Reshaping a nanobody against translation initiation factor IF-3

The starting design was a 123-residue nanobody that sat against a largely helical face of translation initiation factor IF-3 from Actinomycetota, with its CDR2 loop doing much of the touching. Every structure here was predicted, and every effect on binding was computed from those models rather than measured. Residues are numbered sequentially along each chain, not by an antibody scheme.

The target: MCKIMDYGKFKYEQDQKAREARKNQQQTVVKEQKFRPKISDNDYETKKGNVVRFLEKGSKVKVTIMFRGREQSRPELGFRLLERLADDVQEYGVVETRAKQDGRNMTMVLGPVRKGKK

The starting nanobody: EVQLVESGGGVVQPGGSLRLSCAASGFTIGIRSMYWYRQAAGIERELIASINKYGWELYVDSVKGRFTISRDNSENTMYLQMNSLRAEDTGLYYCAADERPTGYRPPNPSEYWGQGTLVTVSS

Computed backbone of the complex, before any changes:
């Protein structure tokens, strides 16, 4: 269907179409929680607590492992951390986007479990 | 009684393919992270690929697009399909597994390791 009549309406419809095609995954606020590959247990628990709180409030959480310098030669550290977190928070969230490399970072997206909210 | 046994190593020409197997006994591979490591002469053992209980796959840049990790939980066996092999892929290939099925806390205190299988890529 050609929408030459009104550029603003055409643009809006194209944007909405793109959203609809991709958008069941990302409905609300996406929070970000950053980790280092070599994180202490205490810092891990603190950041995990933040992730849980975001999920309980219905937010999606982008979890980002930030590698620096030589840490990039040990990607398994970030991979293990993301798996641990996914396990630890499974009552509150589900993995919507698997762990993947993203430049010097590794990212995963968690979405809230749809069981009643807070 | 935990055991990991690699097989499938051998001599292959550049551009060739090999499929490595890692048969596990004494534990269930499908509920924990599994790894392939490679050690070339004179250097430290390096991670090349990993698969976890969720089926997430990790590859280092040097093997992306050429190697594929997989597993067959019914056979309790992990695989590494290696295509487009290069001389730099020559080395001893080890499989490894996290000791615990979940709740990974540092790679220590222990991982299970196989004895390795040799891959030689030469013309």
């Amino acid at each position: 269907m050609c929408k030459i009549m009104d550029y603003g309406k055409f643009k809006y419809e194209q944007d909405q179409k793109a959203r609809e095609a991709r958008k069941n995954q990302q409905q609300t606020v996406v929070k970000e929680q950053k980790f280092r590959p070599k994180i202490s247990d205490n810092d891990y628990e603190t950041k995990k607590g933040n992730v849980v709180r975001f999920l309980e409030k219905g937010s999606k959480v982008k979890v980002t492992i930030m590698f620096r310098g030589r840490e990039q030669s040990r990607p398994e550290l970030g991979f293990r951390l993301l798996e641990r977190l996914a396990d630890d928070v499974q009552e509150y969230g589900v993995v919507e986007t698997r762990a993947k490399q993203d430049g010097r970072n590794m990212t995963m997206v968690l979405g809230p479990v749809r069981k009643g909210k807070k | 009684e935990v055991q990991l046994v690699e097989s499938g190593g051998g001599v292959v020409q550049p551009g060739g393919s090999l499929r490595l197997s890692c048969a596990a006994s004494g534990f269930t591979i499908g509920i924990r992270s599994m790894y392939w490591y490679r050690q070339a002469a004179g250097i430290e053992r390096e991670l090349i690929a990993s698969i976890n209980k969720y089926g997430w796959e990790l590859y280092v840049d040097s093997v992306k697009g050429r190697f594929t990790i997989s597993r067959d939980n019914s056979e309790n066996t992990m695989y590494l399909q290696m295509n487009s092999l290069r001389a730099e892929d020559t080395g001893l290939y080890y499989c490894a597994a996290d000791e615990r099925p979940t709740g990974y806390r540092p790679p220590n205190p222990s991982e299970y390791w196989g004895q390795g299988t040799l891959v030689t890529v030469s013309s």

In CDR2, Trp56 lay across a hydrophobic patch that included target Phe79, Leu82 and Met108, while binder Lys53 and Tyr54 met target Asp87. From CDR1, Ser33 hydrogen-bonded to target Glu83, and Tyr35 to target Arg80. Each variant was built on the best design so far, which I'll call the reference.

The binder with G55A and L58V, both in CDR2, was predicted to fall far short of the reference. Gly55 had made a backbone hydrogen bond to target Arg98, and Leu58 had rested on target Pro75 and Phe79. No reliable pose emerged, and the loss could not be divided between the swaps.

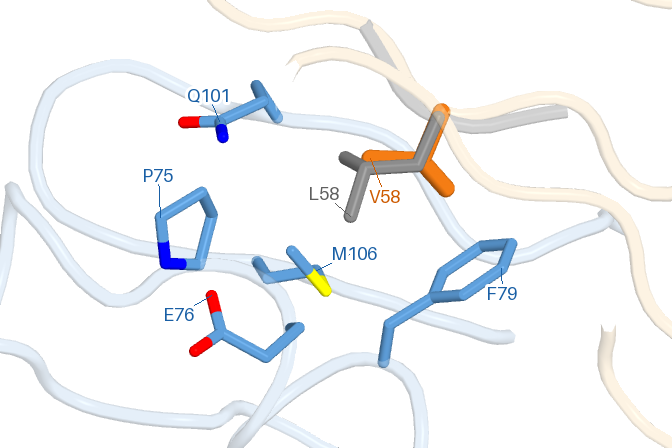
L58V laid onto the earlier pose, with the old side chain gray, the new one orange and target residues, including Pro75 and Phe79, blue. Each close-up shows one of several predicted models, with close polar atoms joined by dashes; the description keeps to bonds found in a majority of the models.

Swapped into the reference, L58N was predicted to impair binding. Again the pose was uncertain, but a polar amide was probably a poor substitute for leucine against the target's proline and phenylalanine rings.

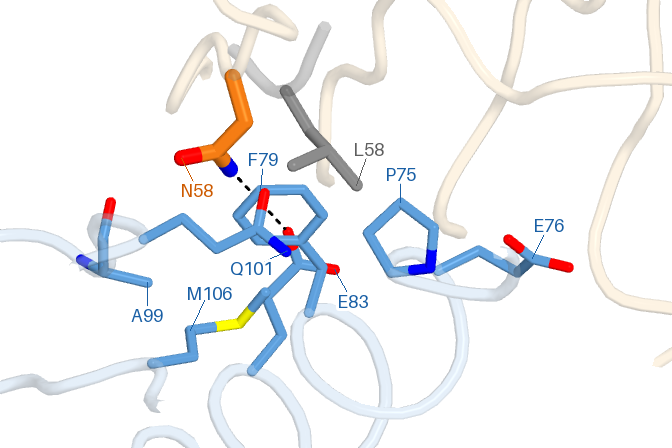
L58N near target Pro75, Phe79 and Met106.

The variant with Y54V in CDR2 and D98Q in CDR3, modelled with the target, seemed a much weaker binder. Tyr54 had lain against target Glu83 and Asp87, hydrogen-bonding to the latter, whereas binder Asp98 had only grazed target Arg80. Without a trustworthy pose, neither swap could be singled out.

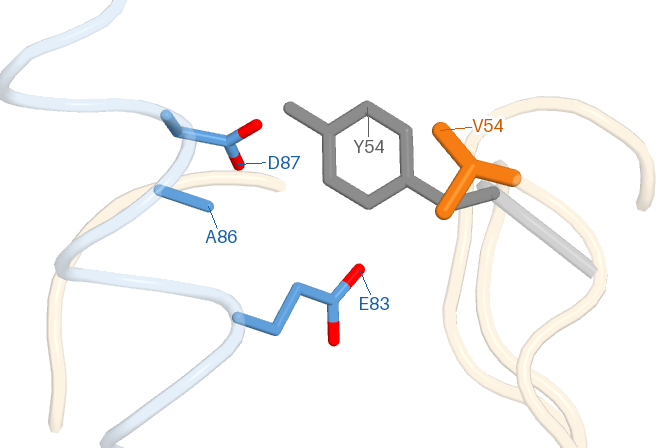
Y54V laid onto the earlier pose, beside target Glu83, Ala86 and Asp87.

The binder with Y104Q and P106G in CDR3 was predicted to outbind the reference, and took its place. Gln104 gave up the tyrosine's contact with target Arg80, while Gly106 brushed target Arg84, where proline had made no lasting contact. Elsewhere, binder Tyr37 gained a hydrogen bond to target Glu76, and the Lys53 backbone one to target Glu83. Perhaps the loop settled differently, but the credit belonged to the pair.

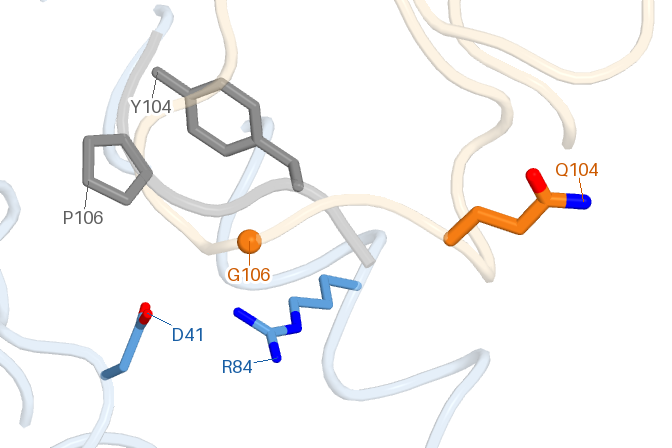
Y104Q and P106G near target Asp41 and Arg84, with the old binder laid onto the new pose.

Introduced together, K53E in CDR2 and N108S in CDR3 sharply impaired predicted binding. Lys53 had formed a salt bridge with target Asp87, and Asn108 a hydrogen bond to the backbone of target Ile39. Neither replacement held a contact. A glutamate facing acidic residues was plausibly repelled, although that swap was never tested alone.

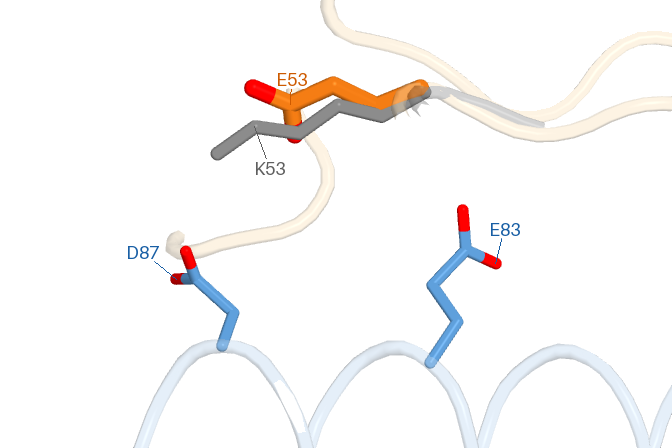
K53E beside target Glu83 and Asp87.

The N108D variant, modelled in the complex, seemed no different as a binder and was not kept. The bond to target Ile39 disappeared, while binder Tyr54 and Trp56 gained packing. Either that bond mattered little or the other shifts offset it.

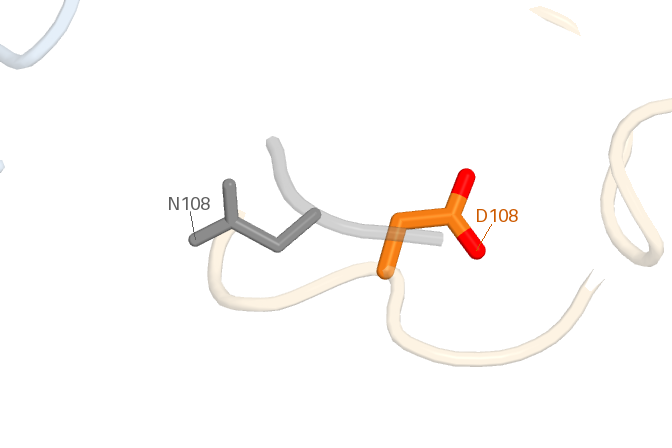
N108D, with the old binder laid onto the new pose and no target residue close enough to draw.

The binder with S33I in CDR1 was expected to outperform the reference, and the swap was carried forward. Serine's hydrogen bond to target Glu83 gave way to isoleucine packing against target Phe79, Arg80 and Glu83, and binder Asn52 now hydrogen-bonded to that glutamate. Charged side chains have greasy stems, so the design probably gained buried surface while still satisfying the carboxylate.

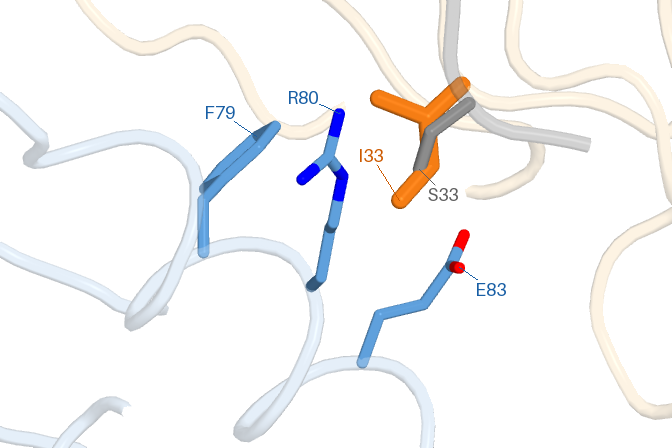
S33I against target Phe79, Arg80 and Glu83.

Placed in this new reference, the CDR1 swap Y35E weakened computed binding. Tyrosine had leaned on target Glu76 and hydrogen-bonded to target Arg80; glutamate made a salt bridge with that arginine instead. The bridge apparently did not repay losing the ring and bringing a negative charge near Glu76.

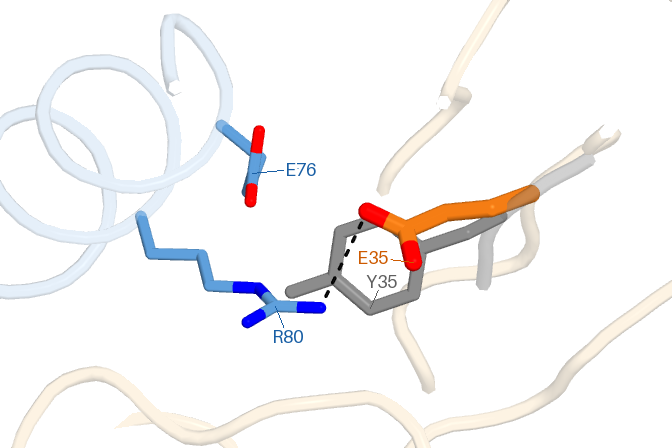
Y35E with target Glu76 and Arg80.

The G103P variant, modelled with the target, appeared a stronger binder and became the reference. This CDR3 glycine had scarcely reached target Asp87. Proline nestled against target Arg80, Glu83 and Arg84, with a backbone hydrogen bond to Arg84, and the backbone of binder Gln104 bonded to target Arg80. The ring likely added surface while steadying the loop.

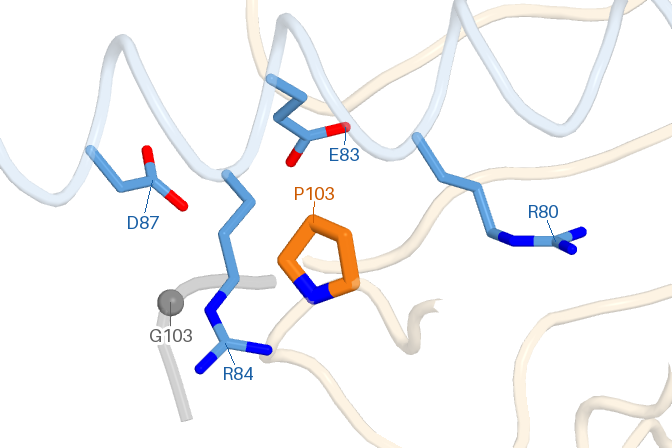
G103P near target Arg80, Glu83, Arg84 and Asp87, with the old binder laid onto the new pose.

The binder with Y54N was predicted to underperform the reference badly. Asparagine only skimmed target Asp87 and Arg98, losing the tyrosine's packing and hydrogen bond. It was presumably too short to do either job.

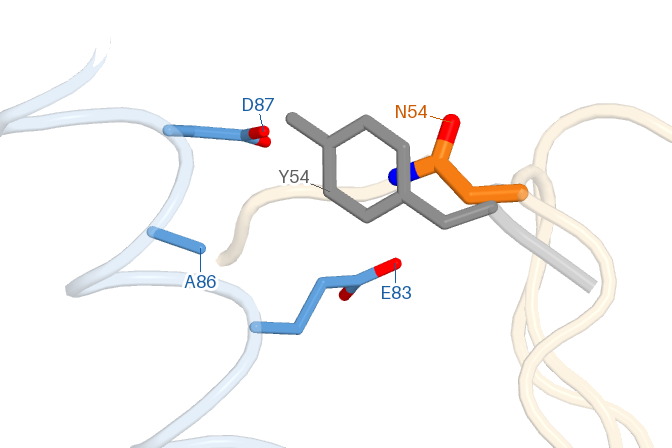
Y54N beside target Glu83, Ala86 and Asp87.

Swapped into CDR2, N52L severely impaired modelled binding. Asn52 had fitted against target Phe79 and Glu83 while hydrogen-bonding to the latter. Leucine's side chain cannot make that bond, a possible cause, though there was no dependable pose to inspect.

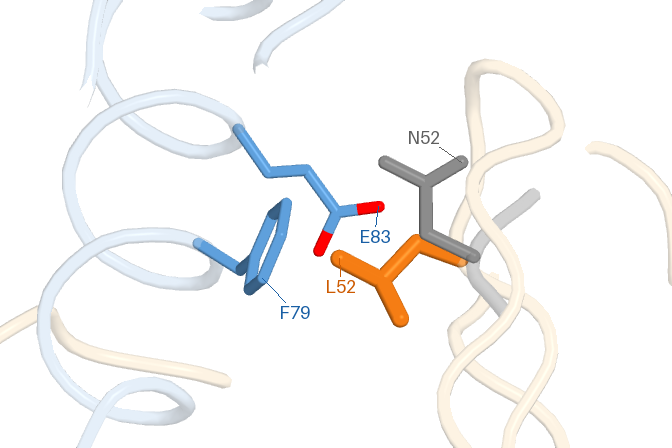
N52L near target Phe79 and Glu83.

The Y54D variant, as modelled, looked a far weaker binder. Aspartate kept none of the tyrosine's contacts with target Glu83 and Asp87. Repulsion may have contributed, but neutral asparagine had also fared badly, which pointed to the missing ring and its reach.

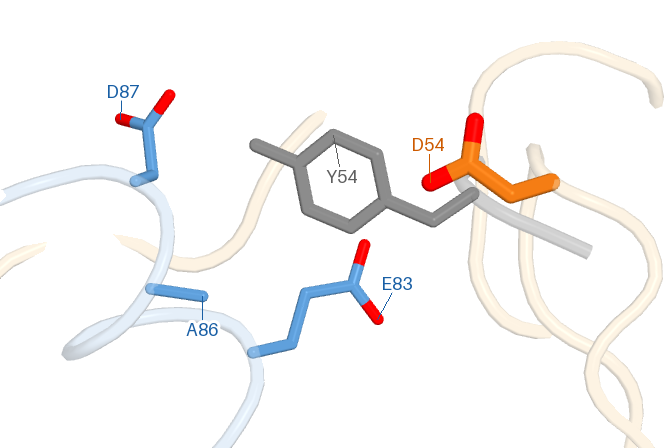
Y54D beside target Glu83, Ala86 and Asp87.

The binder with I33L was predicted to roughly match the reference, so isoleucine stayed. Leucine still touched target Phe79 and Arg80, though not Glu83, suggesting that hydrophobic bulk mattered more here than exact shape.

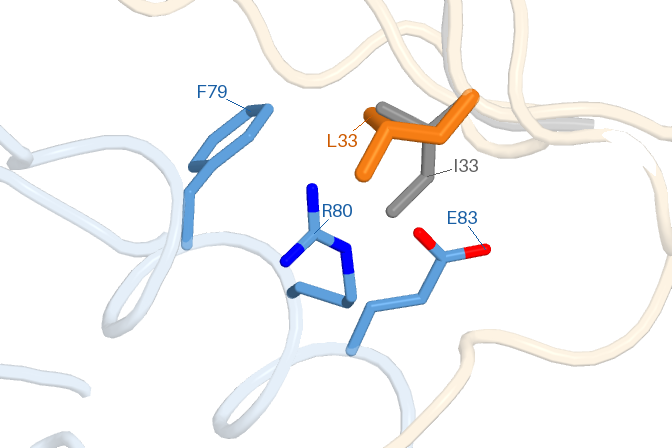
I33L against target Phe79, Arg80 and Glu83.

Put into the reference together, I33S and Q104P reduced predicted binding. Ser33 traded the isoleucine's packing for its old hydrogen bond to target Glu83, and Pro104 rested on target Arg80 without the glutamine's backbone bond. This fitted the earlier preference for isoleucine, but proline may have shared the blame.

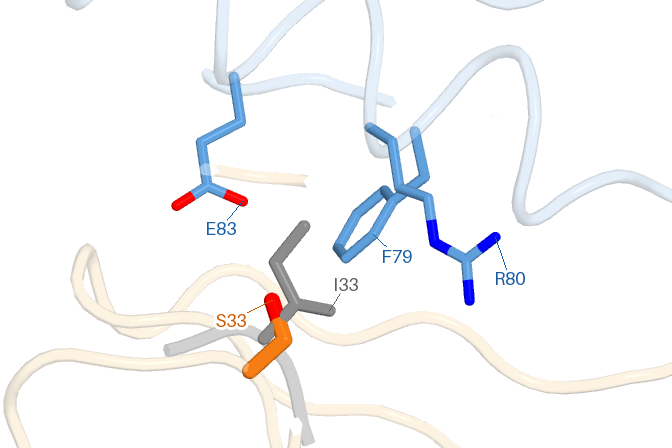
I33S near target Phe79, Arg80 and Glu83.

The N52V variant, modelled in the complex, seemed a much weaker binder. Valine still touched target Phe79 but lost Glu83, and binder Ile33 and Ser50 came away from that phenylalanine. Like leucine, it lacked the amide that apparently held this cluster together.

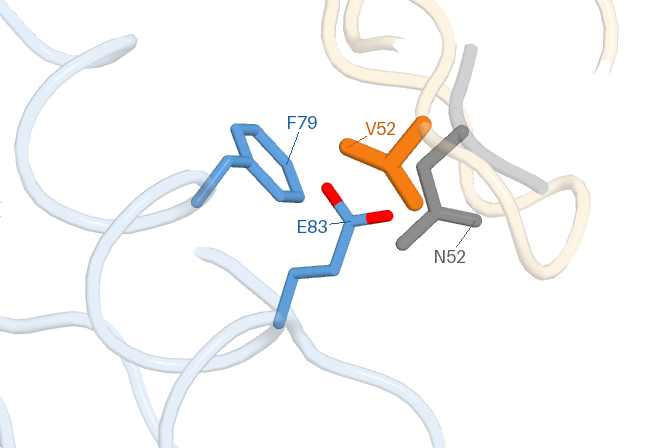
N52V near target Phe79 and Glu83.

The best design overall thus carried S33I, G103P, Y104Q and P106G. It was predicted to bind far better than the start, with a confidently modelled interface.

The final nanobody: EVQLVESGGGVVQPGGSLRLSCAASGFTIGIRIMYWYRQAAGIERELIASINKYGWELYVDSVKGRFTISRDNSENTMYLQMNSLRAEDTGLYYCAADERPTPQRGPNPSEYWGQGTLVTVSS

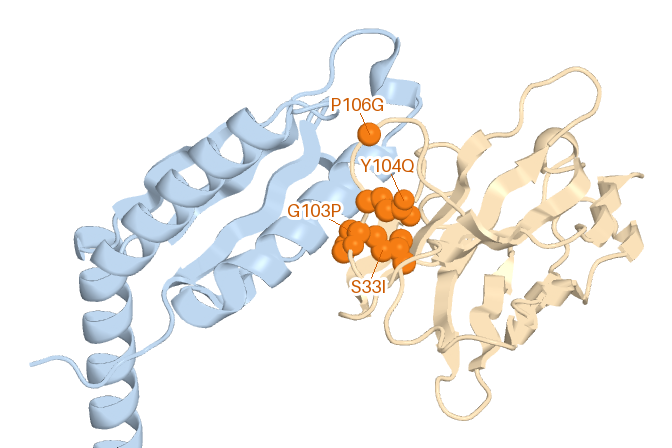
The final complex, with the target pale blue, the binder pale orange and side chains that differ from the start as orange spheres.

So what did this target want? The predictions favored keeping CDR2 intact: a small amide at binder position 52 for target Glu83, tyrosine at 54 for target Asp87, and hydrophobic leucine at 58 over target Pro75 and Phe79. Binder Lys53 complemented the two acids, and Trp56, never varied, covered the hydrophobic patch. Around target Arg80, they favored a bulky aliphatic residue at binder position 33, tyrosine at 35 and proline at 103, with Gln104 and Gly106 as a pair. They argued against hydrophobic replacements at 52, short side chains at 54, a polar one at 58, and acidic ones at 35 or, less certainly, 53.